Mutations in a minibinder directed at a bacterial BrnT family toxin

The starting design was a 93-residue minibinder that lay along an exposed strand of its target, a bacterial BrnT family toxin. All structures and binding effects described here were predicted by computation, and none was measured.

Target sequence: MIENGYIDFEWDECKAAINAEKHGVSFEAAADAFSDPYARVVPNGKHSDYEERFFLIGMDLESRVLTVCHCERRGGSTIRIISARKSTRTEEREYWRYRNE

Starting binder sequence: GTKRMWALRDKFTAPDKNDPSKMIEVDIIVPSDRDPGLSADEQIKIMIDHGEKLLKERLDPDSPAFKEAFKVLKEGLKSMKSKLEEYNAELKQ

This is the structural model for those sequences.
């Protein structure tokens, strides 16, 4: 059975600018990483109790493996991007190990 | 301000391209193109091409699973036209 739906990505413009300055990763690229069919989502157990945050580890359209901090809103129909960076060497190694299994 | 970017998301299970005895979960997300010079129809064409590429990463393009998934994806993207038109109008403000 195929489930489909329309979702949107949202983010704060000021935080996107700070993130791009700090990490060299635009939030547009972070959104593209969600298109990676090999992307993995894991809970972020180290952060605030107010809203569950997740890490997506996935490849953007420029072939970079990214780690994207995000949360879901509106019952899962909205993905809010909080931060994005290139994955660490360890995270990237795990990504490729999973992808090649 | 808050920026928004629309996408279509399809989730399903299908035989793995590389080992058809295994069922995999496929979760396809196709974001809209943000180029303000594109019409909604042009955006839909680009999104269809992108979604086809994503499906080919996991599914055999000659398989029934691929053909059904691609059909559903095309219909979902074409049904997105009015949403894209509203979004494009907002970007031009």
């Amino acid at each position: 059975m195929i489930e489909n739906g329309y979702i949107d990505f949202e983010w704060d413009e000021c935080k996107a600018a700070i993130n791009a300055e700090k990490h060299g990763v635009s939030f547009e690229a972070a959104a593209d990483a969600f298109s990676d069919p090999y992307a993995r989502v894991v809970p972020n157990g180290k952060h605030s109790d107010y809203e569950e945050r997740f890490f997506l580890i996935g490849m953007d359209l420029e072939s970079r493996v990214l780690t994207v901090c995000h949360c879901e809103r509106r019952g899962g129909s909205t993905i809010r991007i909080i931060s994005a960076r290139k994955s660490t060497r360890t995270e990237e190694r795990e990504y490729w190990r999973y992808r090649n299994e | 301000g808050t920026k928004r970017m629309w996408a279509l998301r399809d989730k399903f299970t299908a035989p793995d391209k590389n080992d058809p005895s295994k069922m995999i979960e496929v979760d396809i997300i196709v974001p809209s193109d943000r180029d303000p010079g594109l019409s909604a129809d042009e955006q839909i064409k680009i999104m269809i091409d992108h979604g086809e590429k994503l499906l080919k990463e996991r599914l055999d393009p000659d398989s029934p699973a691929f053909k059904e998934a691609f059909k559903v994806l095309k219909e979902g993207l074409k049904s997105m036209k009015s949403k894209l038109e509203e979004y494009n109008a907002e970007l031009k403000q």

Along the binder's first strand, G1, K3, M5, A7, R9 and K11 formed backbone hydrogen bonds with target E13, W11, F9, I7, G5 and E3, respectively. On its second strand, I29 rested against a hydrophobic patch of target I7, F9 and F34. Its first helix met target S35, P37 and Y38, and its second helix covered target I2 and Y6.

Each round was built on, and compared with, the best design up to that point, called the template. Residues below belong to the binder unless labelled as the target's.

1. T2V and R9N, both in the first strand, were predicted to be strongly deleterious. T2 had only grazed target E10 and W11, whereas R9 had paired with the backbone of target G5 and lain against target I7. The variant could not be placed reliably on the target. Asparagine is short and a poor strand former, so it may have weakened the pairing, although the two mutations were not separated.

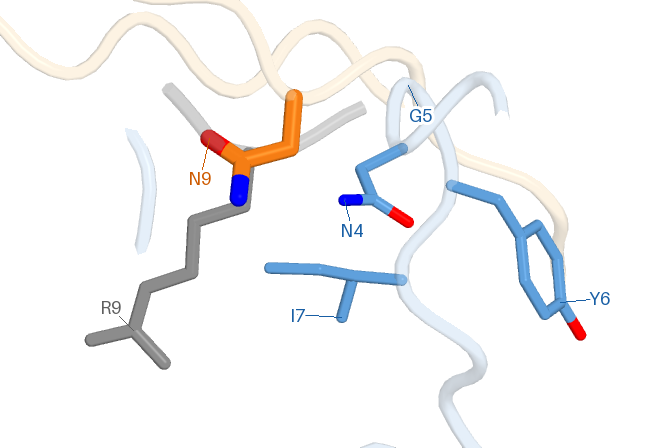
R9N is shown near target N4, G5, Y6 and I7, with the old side chain gray, the new one orange and target residues blue. Only one of the repeated predictions is pictured each time, with dashes for its possible hydrogen bonds; the description keeps to bonds found in a majority of the models.

2. D10M in the first strand and D33K in a loop were computed to be favorable. D10 had rested on target N4, and M10 only brushed target I2, E3 and N4. D33 had made no lasting contact, but K33 formed a salt bridge with target D32. Removing two negative charges plausibly suited this acidic face of the toxin. Both mutations entered the template.

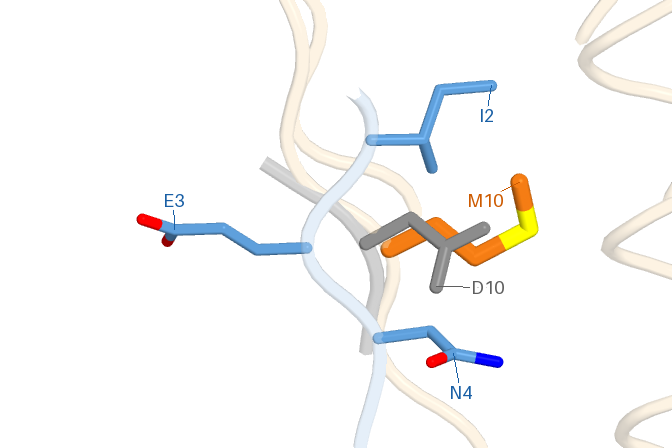
D10M is shown beside target I2, E3 and N4.

3. The calculation strongly disfavored K11R with I29P. K11 had paired with target E3 and I29 had covered the hydrophobic patch, but no dependable binding arrangement emerged for the variant. Proline lacks a backbone amide hydrogen and disrupts strands, making it a likelier cause than the conservative change to arginine.

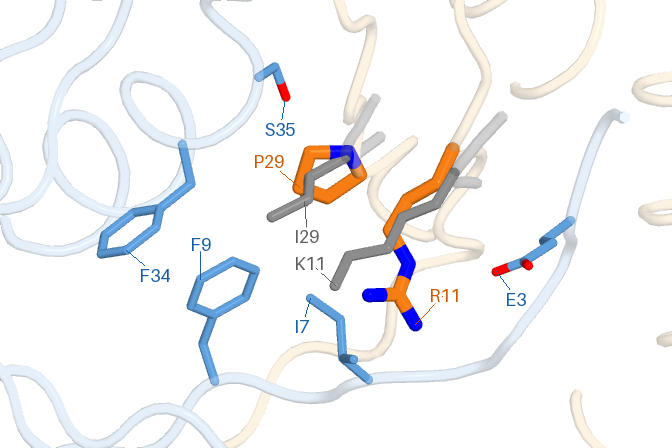
I29P and K11R are shown with target E3, I7, F9, F34 and S35.

4. T2K and W6L, in the first strand, were expected to help. K2 replaced a glancing contact with a salt bridge to target E10, though it also approached the positive target R74. W6 had lain over target I7 and D8, while L6 touched target Y6. Y87 in the second helix gained a hydrogen bond to target D8, perhaps because the smaller leucine made room, and the K33 salt bridge was lost. The pair was carried forward.

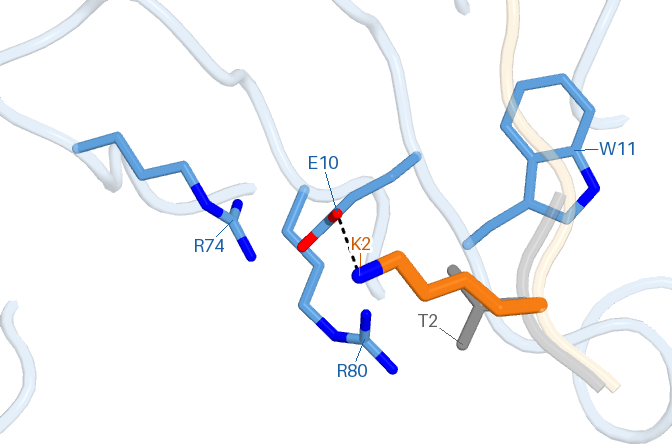
T2K is shown with target E10, W11, R74 and R80.

5. K3Y in the first strand and H50T in the first helix were computed to be highly unfavorable. Y3 still touched target W11, but lacked the lysine's backbone bond to that residue and its salt bridge to target E13. T50 gave up the histidine's light contact with target S35 and L61. Either loss could have contributed, and the template stood.

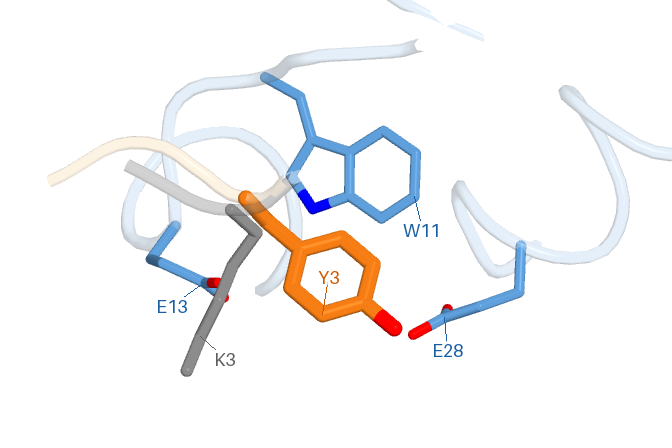
K3Y is shown with target W11, E13 and E28.

6. K3E together with Y87R was expected to hurt substantially. E3 kept the backbone pairing with target W11 but put a negative charge beside target E13, probably turning attraction into repulsion. R87 exchanged the tyrosine's hydrogen bond and packing at target D8 for a salt bridge. Neither this nor new salt bridges from R4 rescued the variant.

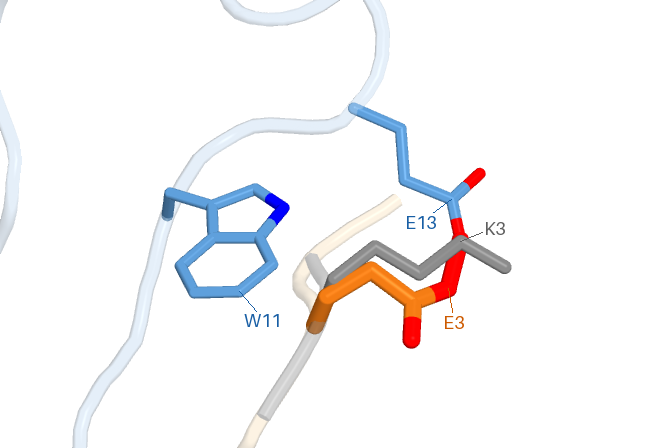
K3E is shown beside target W11 and E13.

7. K3Q and the loop mutation R34K were predicted to be neutral. Q3 retained the backbone bond to target W11 and contact with target W11 and E13, while K34 lay against target W11 and E28. Both positions lost their salt bridges, suggesting that these were dispensable when the packing survived and no repulsion was added. The template was unchanged.

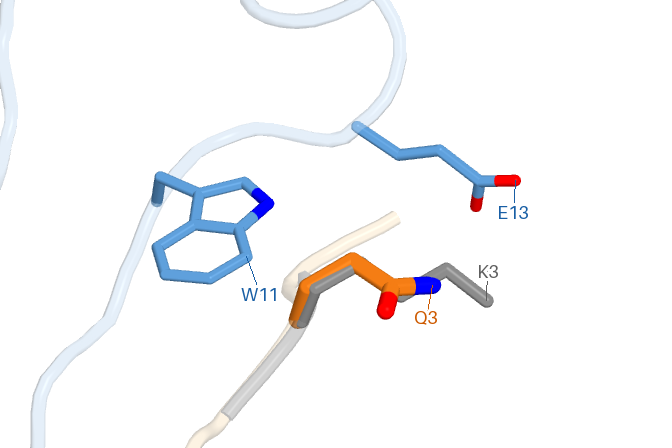
K3Q is shown beside target W11 and E13.

8. A7Y with R34Y was strongly disfavored by the calculation. A7 had fitted against target I7 and F9. Y7 kept the backbone bond but reached toward target A31 and D32, and I29 lost touch with target I7, as though the ring had crowded the interface. Y34 also gave up the arginine's contacts with target W11 and E28.

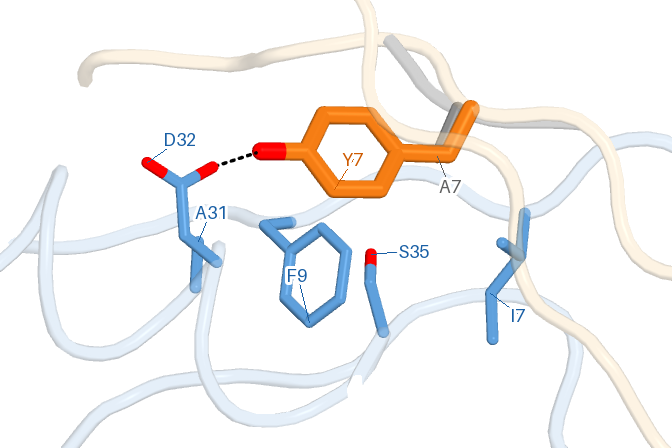
A7Y is shown among target I7, F9, A31, D32 and S35.

9. A large deleterious effect was predicted for I29F with L54T. F29 lost target F9 and reached target I79, while T54, in the first helix, left target S35 and scarcely met target P37. The binder shifted and its first strand slipped by two residues, pairing G1 with target W11 and K3 with target F9. The rigid ring may have fitted the patch poorly in the original register.

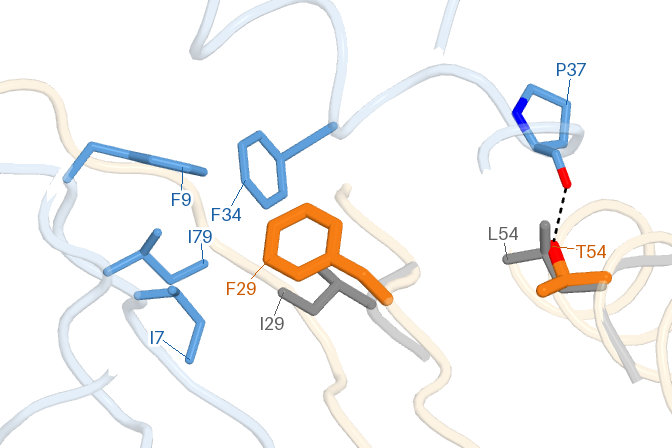
I29F and L54T are shown with target I7, F9, F34, P37 and I79, with the old binder laid onto the new pose.

10. M10F and the second-strand mutation P31I were computed to be unfavorable. F10 made firmer contact with target N4 than methionine had, and I31 kept target F9 while trading target S35 for target D32. Farther away, G1 lost its bond to target E13 and K2 its salt bridge to target E10. Loosening at this end of the strand may have outweighed the local gains.

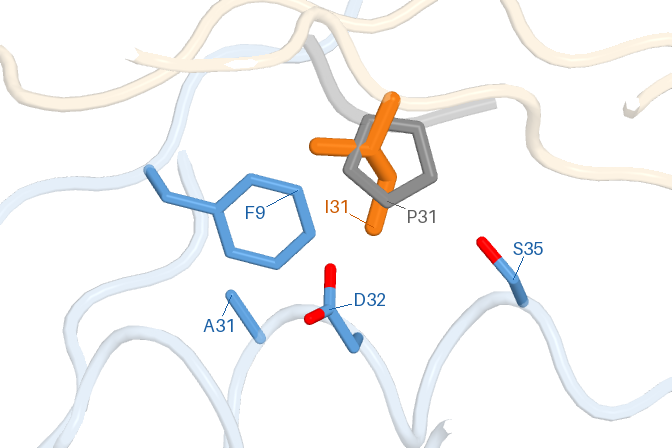
P31I is shown with target F9, A31, D32 and S35.

11. In the second helix, E68Q and Y87V were expected to hurt. Q68 rested on target I2 as the glutamate had. V87, short and without a hydroxyl, no longer engaged target D8, which seemed the more probable source of the penalty.

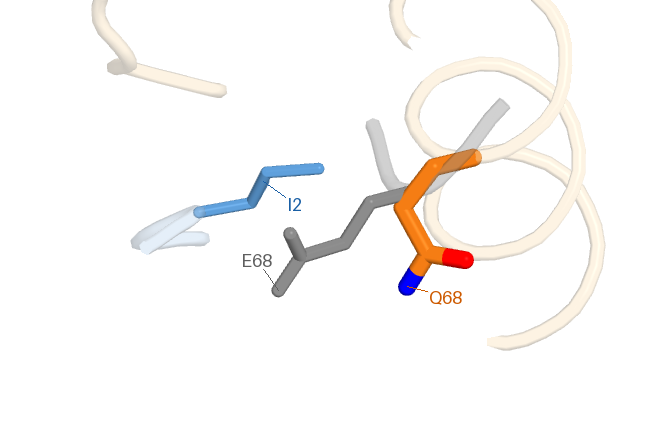
E68Q is shown beside target I2.

12. The calculation disfavored A7F with E68R. Like the earlier tyrosine, F7 kept the backbone pairing and extended toward target A31 and D32. I29 lost target F9 and F34, and P31 lost target F9, again suggesting that a ring at position 7 displaced its neighbors. R68 also made weaker contact with target I2 than E68 had.

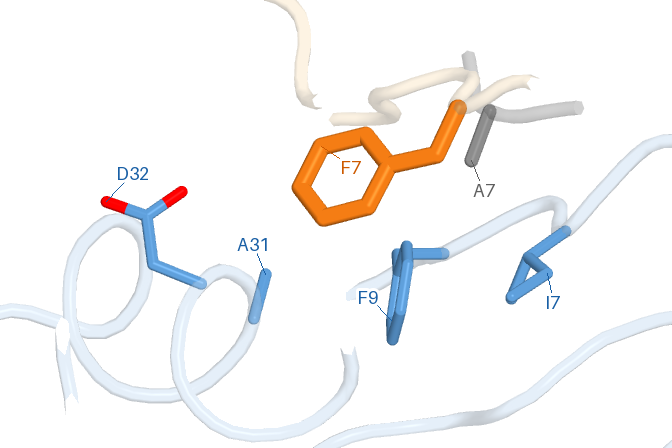
A7F is shown among target I7, F9, A31 and D32.

13. I24K in the second strand and H50E were predicted to be severely deleterious. Position 24 had no stable target contact before or after, and E50 lost only a light touch on target S35 and L61. The contacts did not explain so large an effect. An added negative charge near an acidic target, or a disturbed binder fold, remained possible causes.

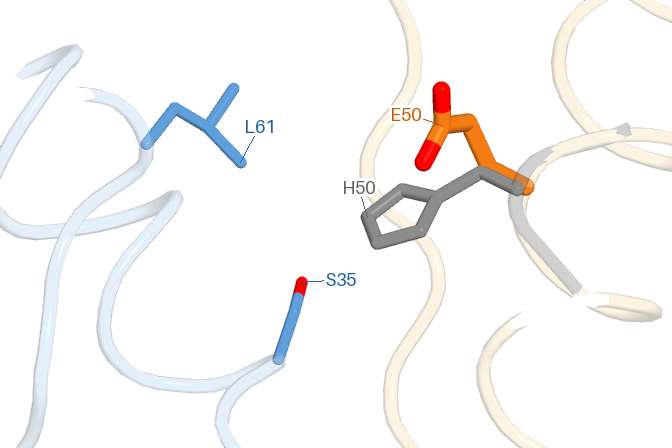
H50E is shown near target S35 and L61.

14. P31L and the second-helix mutation V72Y were disfavored by the calculation. L31 preserved the proline's contacts with target F9 and S35, whereas Y72 kept target I2 but lost target N4. As in round 10, G1 and K2 lost their interactions with target E13 and E10, so added bulk may have altered how the binder was seated.

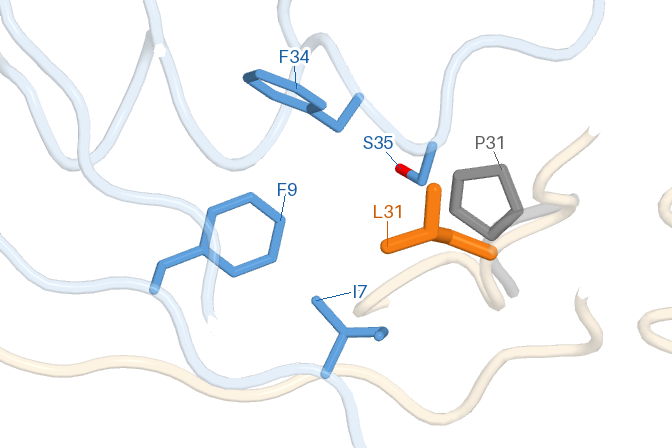
P31L is shown with target I7, F9, F34 and S35, with the old binder laid onto the new pose.

15. An unfavorable effect was computed for I29V with Y87G. V29 still covered target I7, F9 and F34 and added a hydrogen bond to target S35. G87 abandoned target D8, echoing round 11. That loss, perhaps compounded by glycine's tendency to destabilize helices, was the likelier explanation.

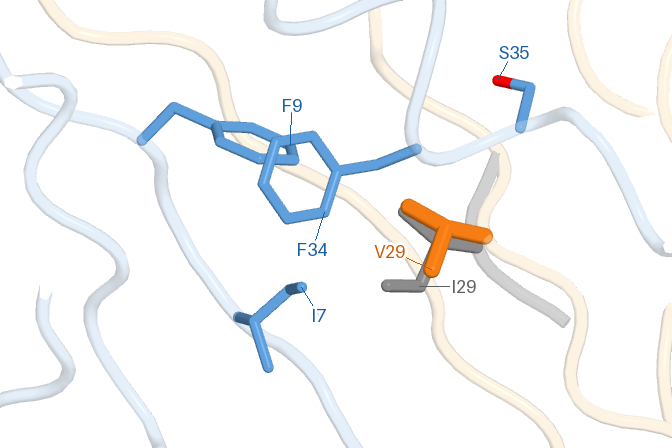
I29V is shown with target I7, F9, F34 and S35.

16. I29R and L54I were predicted to be roughly neutral. R29 retained the isoleucine's hydrophobic partners, reached target I79 and formed backbone bonds with target F34 and S35. Its flexible aliphatic stem apparently stood in for isoleucine. I54 kept the leucine's contact with target S35 and added target P37. Neither mutation was adopted.

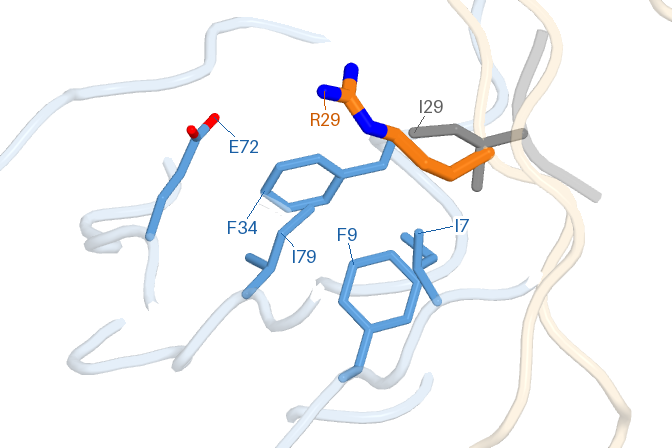
I29R is shown with target I7, F9, F34, E72 and I79.

17. K2T and the first-helix mutation R58I were predicted to be beneficial. Restoring T2 removed both the salt bridge to target E10 and the like-charge approach to target R74, effects that may have offset each other. R58 had no persistent contact in the template, whereas I58 settled on target P37, a suitable partner for a nonpolar side chain. L8, G76 and M80 also gained interactions with target Y6. Both mutations were kept, with their separate contributions unresolved.

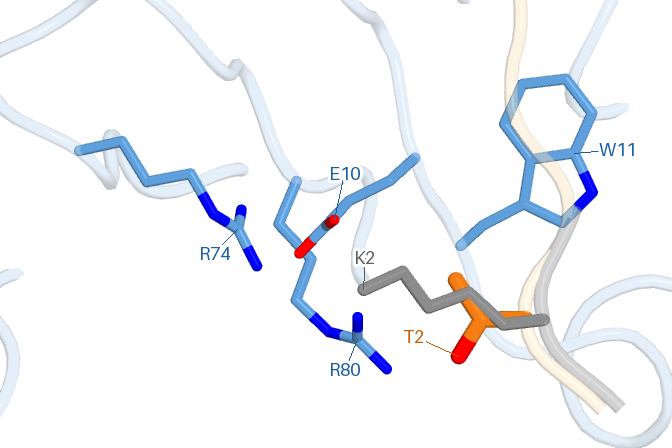
K2T is shown with target E10, W11, R74 and R80.

The round 17 variant was the best overall. It differed from the start by W6L, D10M, D33K and R58I, had a confidently modelled interface, and was computed to be far more favorable than the starting design.

Final binder sequence: GTKRMLALRMKFTAPDKNDPSKMIEVDIIVPSKRDPGLSADEQIKIMIDHGEKLLKEILDPDSPAFKEAFKVLKEGLKSMKSKLEEYNAELKQ

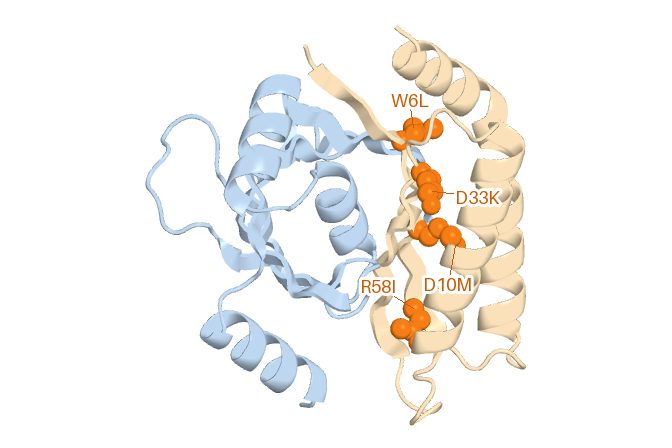
The final complex is shown with the target pale blue, the binder pale orange and the side chains that differ from the start as orange spheres.

Because mutations came in pairs, preferences at single positions were inferences. The predictions favored a binder strand paired in register with target E3 through E13, using binder positions 1, 3, 5, 7, 9 and 11. Position 3 suited lysine or glutamine beside target W11 and E13, and position 7 suited a small alanine against target I7 and F9. Isoleucine at 29, or the stem of arginine, covered the hydrophobic patch, with a compact proline at 31 alongside. Around this core, the favored design placed histidine at 50 near target S35 and L61, aliphatic residues at 54 and 58 against target S35 and P37, valine at 72 on target I2, and tyrosine at 87 bonded to target D8. It also carried leucine at 6 and had shed the aspartates at 10 and 33. The predictions went against variants with aromatic rings at 3, 7 or 29, larger side chains at 31, glutamate at 3 or 50, poor strand formers at 9 or 29, or loss of the tyrosine at 87.